Q: The target is a ferritin-like domain-containing protein from Clostridia.

Target sequence: MDEKQVVQTLSWFYSLELGQVDLYNAQSHQVEDIYLKKALQRIAVIEQQHVDNMAAEIKKRGYNPSPVGDILGPFIARITGSVVGYAGPIAILRTDIAVEEKAMRDYKDFILKSGHDEHLFDLLWSNLLDEDFHTAWFANKLRELEKNQGKLHPGFVRH

Starting minibinder sequence: MEKSLDELIKEYVEAAAELDFEKKKKAYKEIFRIAIESGLEDEYLDTISAKISKYFDEYLKEKQ

The predicted pose of the binder on its target:
């Protein structure tokens, strides 16, 4: 990738990460499960650090950070059929896993194309590692909630 | 080398969650260096992710 292509890609990630901050913060206000709320809040703070790091990398290269558009809105609409996050914690977690897996794929693609810039490589790997652990936490929480639904009284579930 | 992979992962999670960027960067560089020396298998990366998720869950429970 040439320098302008790198900056364009950084700007795209800047917008993606802003979308994640907004998504997780909004979801945190809607959920009642205290640990899911705490996780969404803390993960949103981590994603804000990603935003700040992308902005700093763009500035270091002589450009001004600027959002390129709403990346997550169309993606979420496609996977959910435009249903908002009021569907409960399971629907929220499924949406979040899809968003995190998208971010992971996009980071892996950028890492493969980024060439020999050690500082950029370190930044992208650190952010990828964060997205990976967010995905793992959301998946584990989803599994926990689905298991607890199955442990409701047998007459309630089957009979 | 005094710190285990588990200790480094715990440090990474705590630093990431507390926005200590310099401590986070130091921890992930050591984790990544160990992963390269160990051959970087997909199974190894999945193991790292599972451990990170476990320590993040513990962090949330300890922080009120």
């Amino acid at each position: 990738m040439d320098e302008k292509q790198v900056v364009q890609t950084l700007s795209w990630f800047y917008s993606l990460e802003l979308g994640q901050v907004d998504l997780y913060n909004a979801q945190s206000h809607q959920v009642e499960d205290i640990y899911l709320k705490k996780a969404l809040q803390r993960i949103a703070v981590i994603e804000q650090q990603h935003v700040d790091n992308m902005a700093a990398e763009i500035k270091k290269r002589g450009y001004n950070p600027s959002p390129v558009g709403d990346i997550l809105g169309p993606f979420i609409a496609r996977i959910t059929g435009s249903v908002v996050g009021y569907a409960g914690p399971i629907a929220i977690l499924r949406t979040d896993i899809a968003v995190e897996e998208k971010a992971m794929r996009d980071y892996k693609d950028f890492i493969l194309k980024s060439g020999h810039d050690e500082h950029l490589f370190d930044l992208l790997w650190s952010n990828l590692l964060d997205e990976d652990f967010h995905t793992a936490w959301f998946a584990n929480k989803l599994r926990e909630l689905e298991k607890n639904q199955g442990k409701l009284h047998p007459g309630f579930v089957r009979h | 080398m005094e710190k285990s992979l588990d200790e480094l992962i715990k440090e990474y999670v705590e630093a990431a969650a507390e926005l200590d960027f310099e401590k986070k960067k130091k921890a992930y560089k050591e984790i990544f260096r160990i992963a390269i020396e160990s051959g970087l298998e997909d199974e190894y990366l999945d193991t790292i992710s599972a451990k990170i998720s476990k320590y993040f869950d513990e962090y949330l429970k300890e922080k009120q």

All structures and binding outcomes here are computed, and none has been measured.

Binder K25, on helix 2, has no steady contact with the target. Does K25->Q raise, lower or preserve binding?

A: It raises predicted binding, and the variant becomes the running best. Q25 hydrogen-bonds to target S126, whose hydroxyl probably suits a neutral amide. Elsewhere, binder D57 gains a hydrogen bond to target W137, while binder F32 loses contact with target W125.

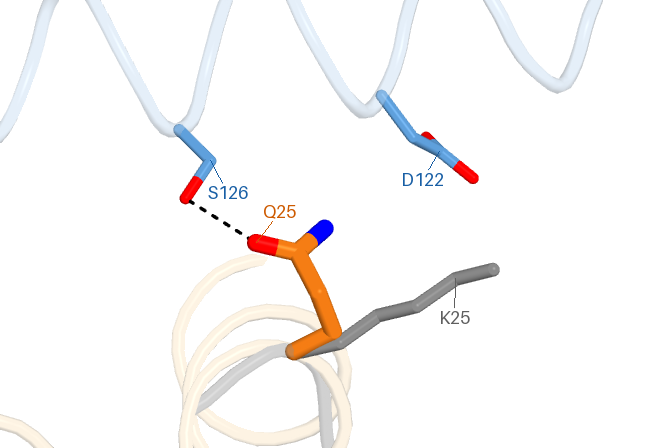
K25->Q beside target D122 and S126, with the old side chain gray, the new one orange and target residues blue. Dashes in these pictures mark polar contacts in a single prediction; the description keeps to bonds found in a majority of the models.

Q: Neighbouring binder K24 forms a salt bridge with target D130. What does K24->R do to complex formation?

A: Complex formation is predicted to be favoured, so the edit is carried forward. R24 keeps the salt bridge, rests against target S126 and hydrogen-bonds to its backbone. Arginine's broad charged tip likely lets it serve several partners at once.

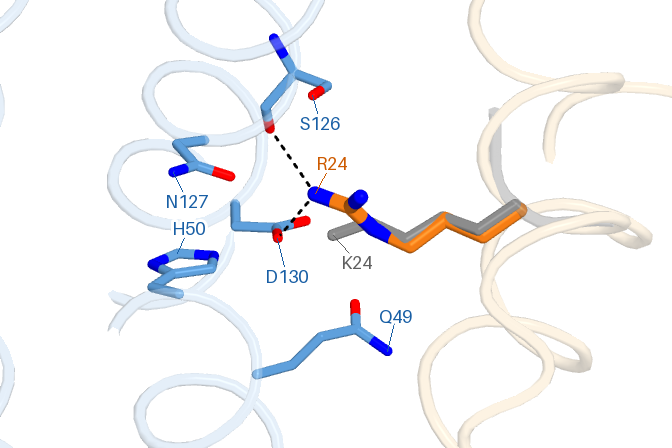
K24->R with target Q49, S126, N127 and D130.

Q: Binder F21 lies against target Q49 and N53, binder F32 against target F121 and W125, and the binder's terminal Q64 grazes target Y35 and K38. Is a variant with F21->T, F32->L and Q64->N at least as good as the running best?

A: No, it is predicted to fall far short. No reliable bound arrangement emerges, so contacts cannot show which edit is responsible.

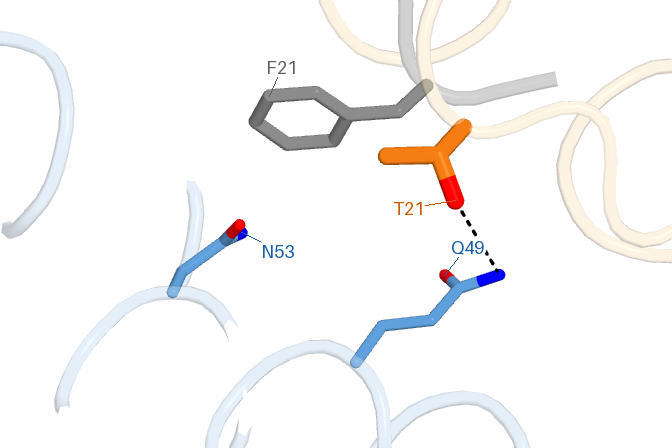
F21->T with target Q49 and N53.

Q: On helix 3, binder I52 sits against target L129 and F133. Does I52->R raise, lower or preserve binding?

A: It lowers predicted binding. R52 keeps those contacts and adds a salt bridge to target D132, but binder S49 loses its packing against D132 and F133. The bridge may not repay the cost of putting a charge on a hydrophobic patch.

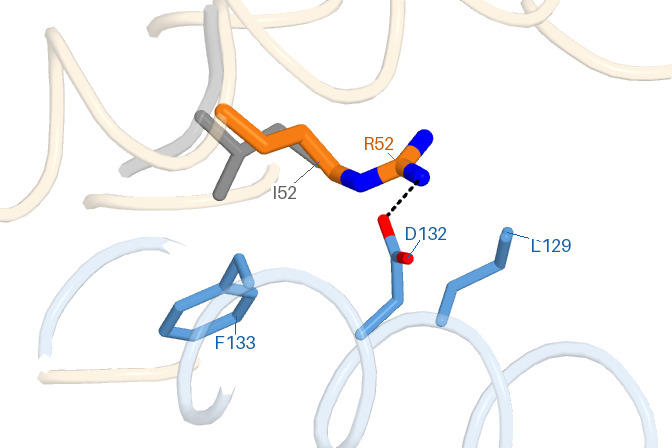
I52->R with target L129, D132 and F133.

Q: Binder Y28, on helix 2, lies across target D122, W125 and S126. How does Y28->H affect complex formation?

A: It is predicted to be strongly disfavoured, and the binder cannot be placed with confidence. Histidine's smaller, polar ring may be a poor match for the surface around target W125.

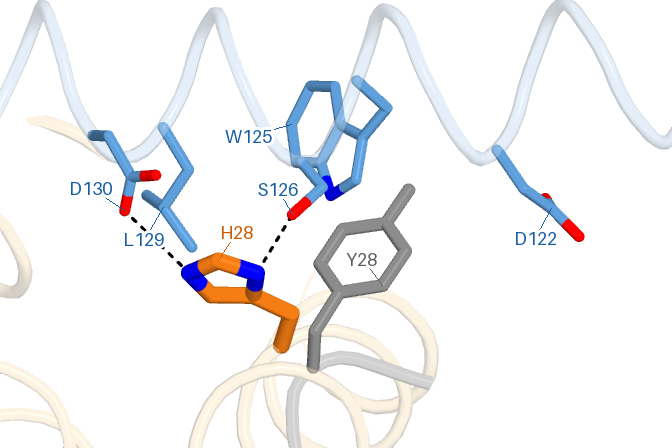
Y28->H with target D122, W125 and S126.

Q: Binder L60, late in helix 3, nestles against target K38, A39 and W137. Does L60->F at least match the running best?

A: No, the prediction puts it far below, with no dependable complex. A rigid phenyl ring may be too bulky for the space leucine occupies.

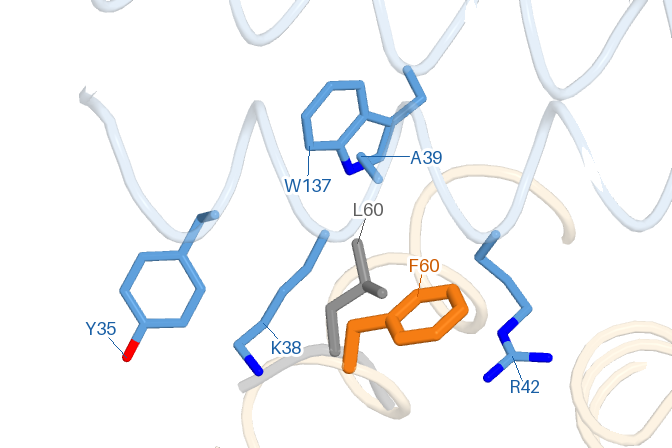
L60->F laid onto the earlier design's pose, with target K38, A39 and W137.

Q: Binder F21 touches target Q49 and N53, while binder Q25 and D57 hydrogen-bond to target S126 and W137, respectively. Which way do F21->T, Q25->N and D57->Q together move binding?

A: They lower it in the prediction. N25 and Q57 keep those hydrogen bonds, and T21 makes one to target Q49. The phenyl ring's packing is gone, however, and binder Y28 loses contact with target D122. Lost packing could explain the drop, though no edit is isolated.

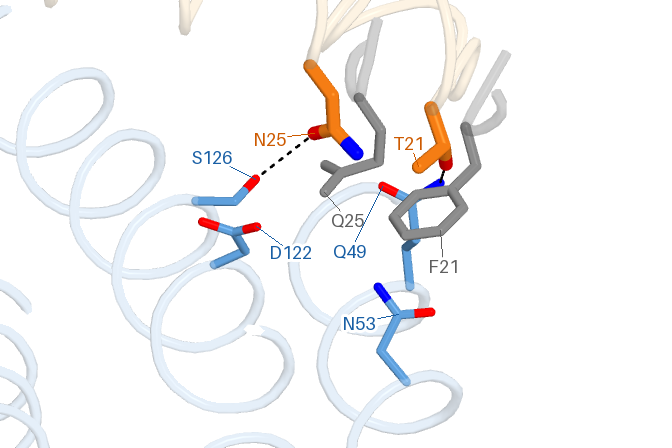
F21->T and Q25->N with target Q49, N53, D122 and S126.

Q: Binder Y28 covers target D122, W125 and S126. Binder S53 touches target A136 and W137, bonding to the latter's backbone, and binder F56 sits among target R42, I43, F133 and W137. What do Y28->H, S53->Y and F56->W do to complex formation?

A: It is predicted to be heavily disfavoured, with no credible placement. The larger rings may crowd helix 3, but Y28->H does similar damage alone, so their share is unknown.

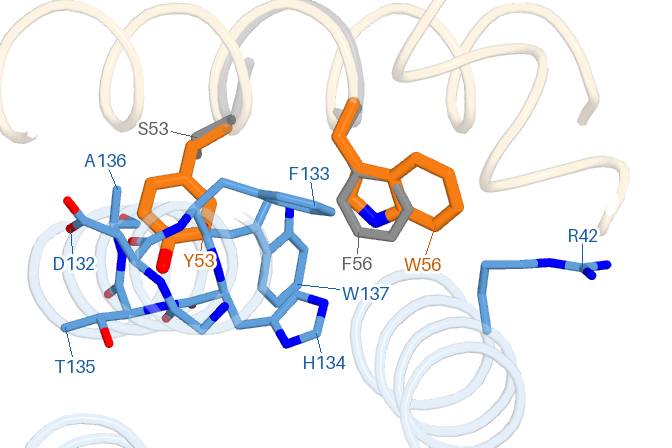
F56->W and S53->Y laid onto the earlier design's pose, with target R42, F133, A136 and W137.

Q: Binder A17, on helix 1, touches target R42 and hydrogen-bonds to it through its own backbone. Binder Y28 and S53 sit as just described. Does A17->L with Y28->A and S53->A measure up to the running best?

A: No, it is predicted to fall short. L17 only brushes target R42. A28 touches target S126 and makes a backbone hydrogen bond to W125, but loses the packing on D122 and W125. A53 keeps its packing without the bond to target W137. These losses plausibly outweigh a new salt bridge from binder K29 to target E118.

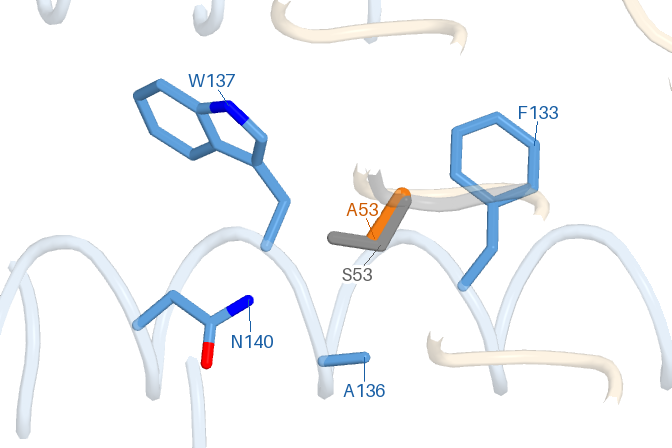
S53->A with target F133, A136, W137 and N140.

Q: Binder R24 holds target D130 and the backbone of S126. Does R24->G raise, lower or preserve binding?

A: It lowers predicted binding sharply, leaving no trustworthy complex. Glycine removes the side chain behind those interactions and may also loosen helix 2.

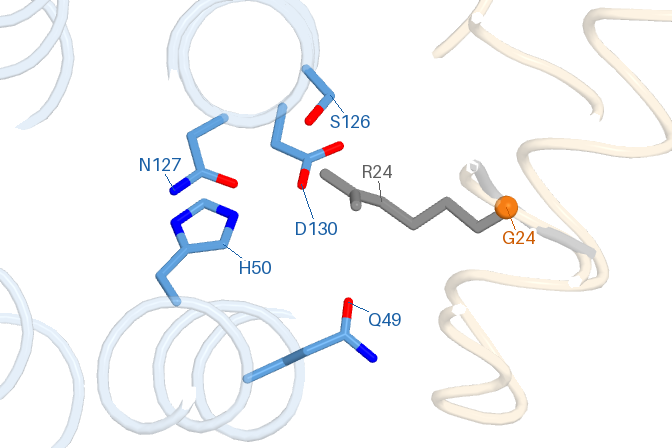
R24->G laid onto the earlier design's pose, with target S126, N127 and D130.

Q: Binder Y12, on helix 1, leans on target L129 and hydrogen-bonds to D130. What is the forecast for complex formation with Y12->M?

A: It is predicted to be strongly disfavoured, and the binder's position becomes uncertain. Methionine is hydrophobic but has neither the ring nor the hydroxyl, so this site probably depends on one or both.

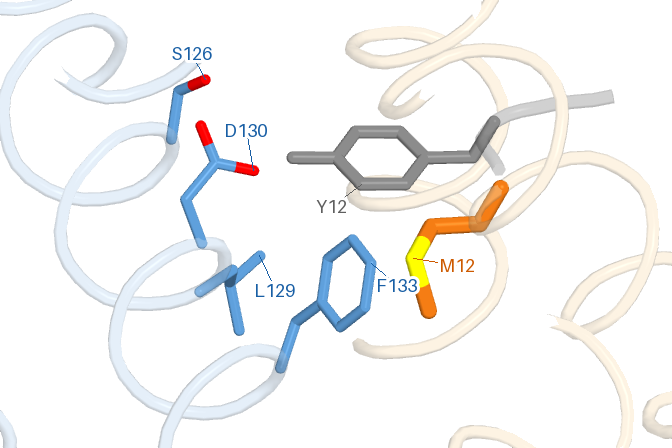
Y12->M with target S126, L129, D130 and F133.

Q: Binder Y28 rests on target D122, W125 and S126, binder D46 sits near the like charge of target D132, and binder D57 bonds to target W137. I need something as good as the running best. Do Y28->G, D46->Y and D57->M clear that bar?

A: No, they are predicted to miss it widely, with no reliable arrangement. Any relief of charge repulsion may be swamped by losing the ring at 28 and the hydrogen bond at 57, though the effects cannot be separated.

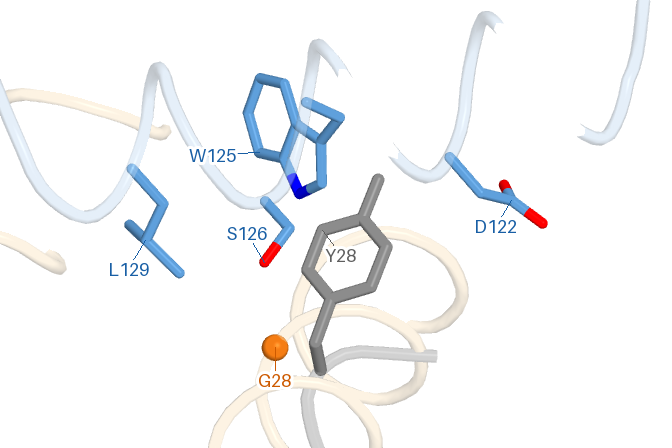
Y28->G with target D122, W125, S126 and L129.

Q: Binder A17 meets target R42, binder F21 meets target Q49 and N53, and binder R24 engages target S126 and D130. How do A17->W, F21->Q and R24->L shift binding?

A: They lower predicted binding greatly, and no convincing complex appears. Leucine cannot form the salt bridge to target D130, a likely cost given the glycine variant, but the other edits may contribute.

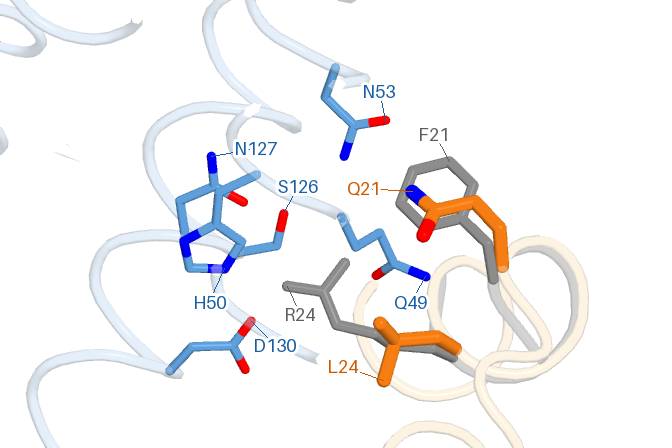
R24->L and F21->Q laid onto the earlier design's pose, with target Q49, N53, S126 and D130.

Q: In the running best, binder F32 on helix 2 touches target F121 and W125. What does F32->M do to complex formation?

A: It is predicted to leave it about unaffected, and the edit is not kept. M32 makes no steady target contact, which suggests that the ring here contributes little.

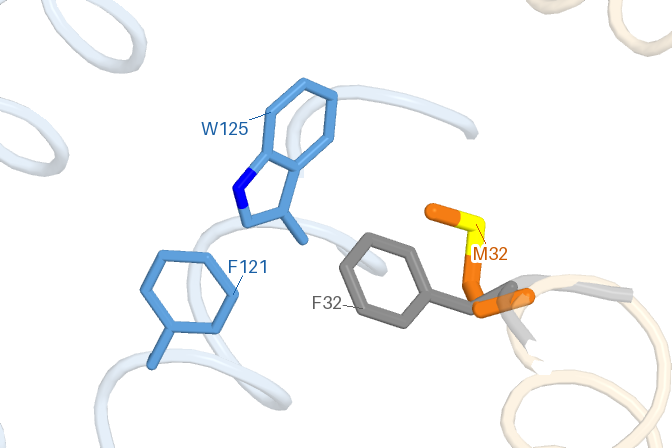
F32->M with target F121 and W125.

Q: Binder S49, on helix 3, hydrogen-bonds to target D132 and fits against it and F133. Is S49->K at least the equal of the running best?

A: No, it is predicted to be far worse, without a well-defined complex. Lysine could in principle pair with target D132, but this close approach probably leaves too little room.

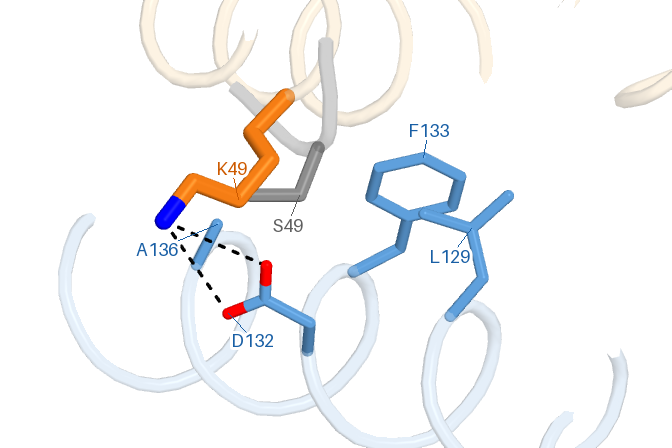
S49->K with target L129, D132, F133 and A136.

Q: Binder A17 contacts target R42, binder F32 contacts target F121 and W125, and binder I36 on helix 2 has no steady target partner. Do A17->L, F32->L and I36->K raise, lower or preserve binding?

A: They raise predicted binding greatly, giving a new running best. L17 gives up the backbone bond but spreads over target R42, V45 and I46. L32 touches target W125, and K36 has no steady contact. Binder R24 and the backbone of binder A16 gain hydrogen bonds to target Q49.

Covering the hydrophobic V45 and I46 may help. Still, A17->L and F32->L each also appear in a poorer variant, so the credit belongs to the combination.

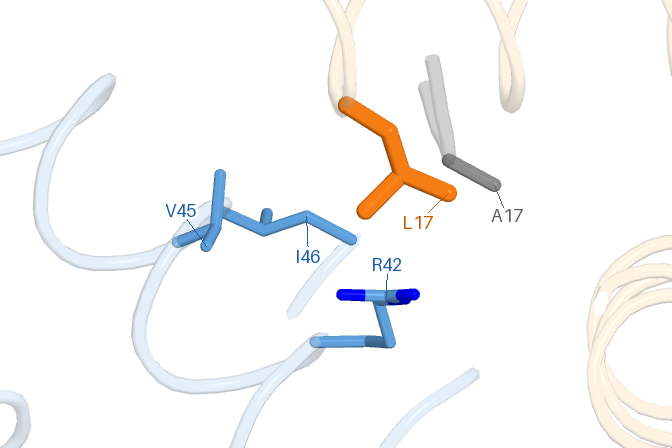
A17->L with target R42, V45 and I46.

Q: Binder A16 now has that backbone bond to target Q49, binder F21 touches target N53 and L123, and binder L45 on helix 3 lies against target W125, L128 and L129. How does complex formation fare with A16->V, F21->H and L45->F?

A: It is predicted to be strongly disfavoured. V16 touches target I46 in place of the Q49 bond, H21 only skims target V45 and Q49, and F45 loses target L128. Binder Y12 also loses its bond to the target S126 backbone and its packing on L129 and D130, suggesting that the edits together shift how the binder sits.

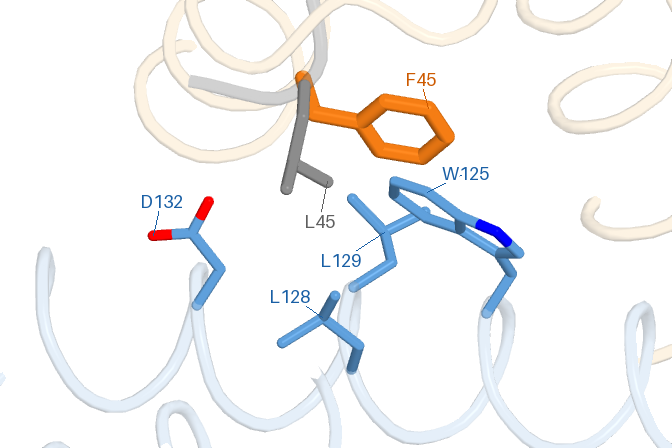
L45->F with target W125, L128, L129 and D132.

Q: Which design is best overall?

A: The one carrying K25->Q, K24->R, A17->L, F32->L and I36->K, which is predicted to bind far better than the start.

Its sequence: MEKSLDELIKEYVEAALELDFEKRQKAYKEILRIAKESGLEDEYLDTISAKISKYFDEYLKEKQ

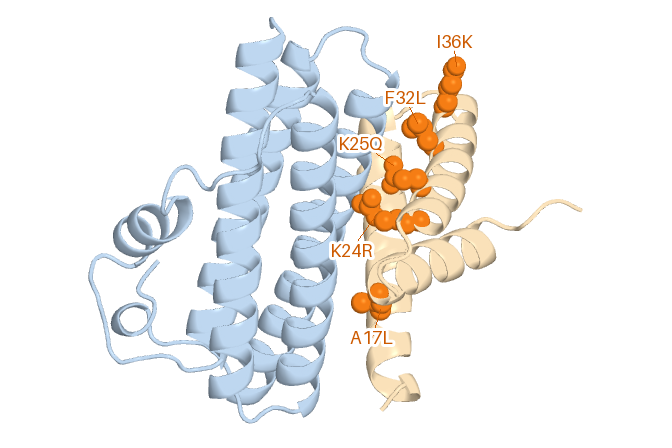
The whole final complex, with the target pale blue, the binder pale orange and side chains that differ from the start as orange spheres.

Q: What does this target want from a binder?

A: The predictions favour polar partners for target S126 and D130: tyrosine at binder position 12, arginine at 24 and glutamine at 25. Around them they favour hydrophobic packing, with binder Y28 on target W125, binder I52 on target L129 and F133, and binder L60 on target A39 and W137. A small polar residue seems to suit binder position 49, while 32 is more tolerant.

The best design also has binder L17 over target V45 and I46, plus binder F21, L45, S53 and F56, though support for these comes only from combined edits.

The predictions argue against removing the charge at binder position 24, giving up the tyrosines at 12 and 28, placing long positive side chains at 49 or 52, and putting a bulky ring at 60.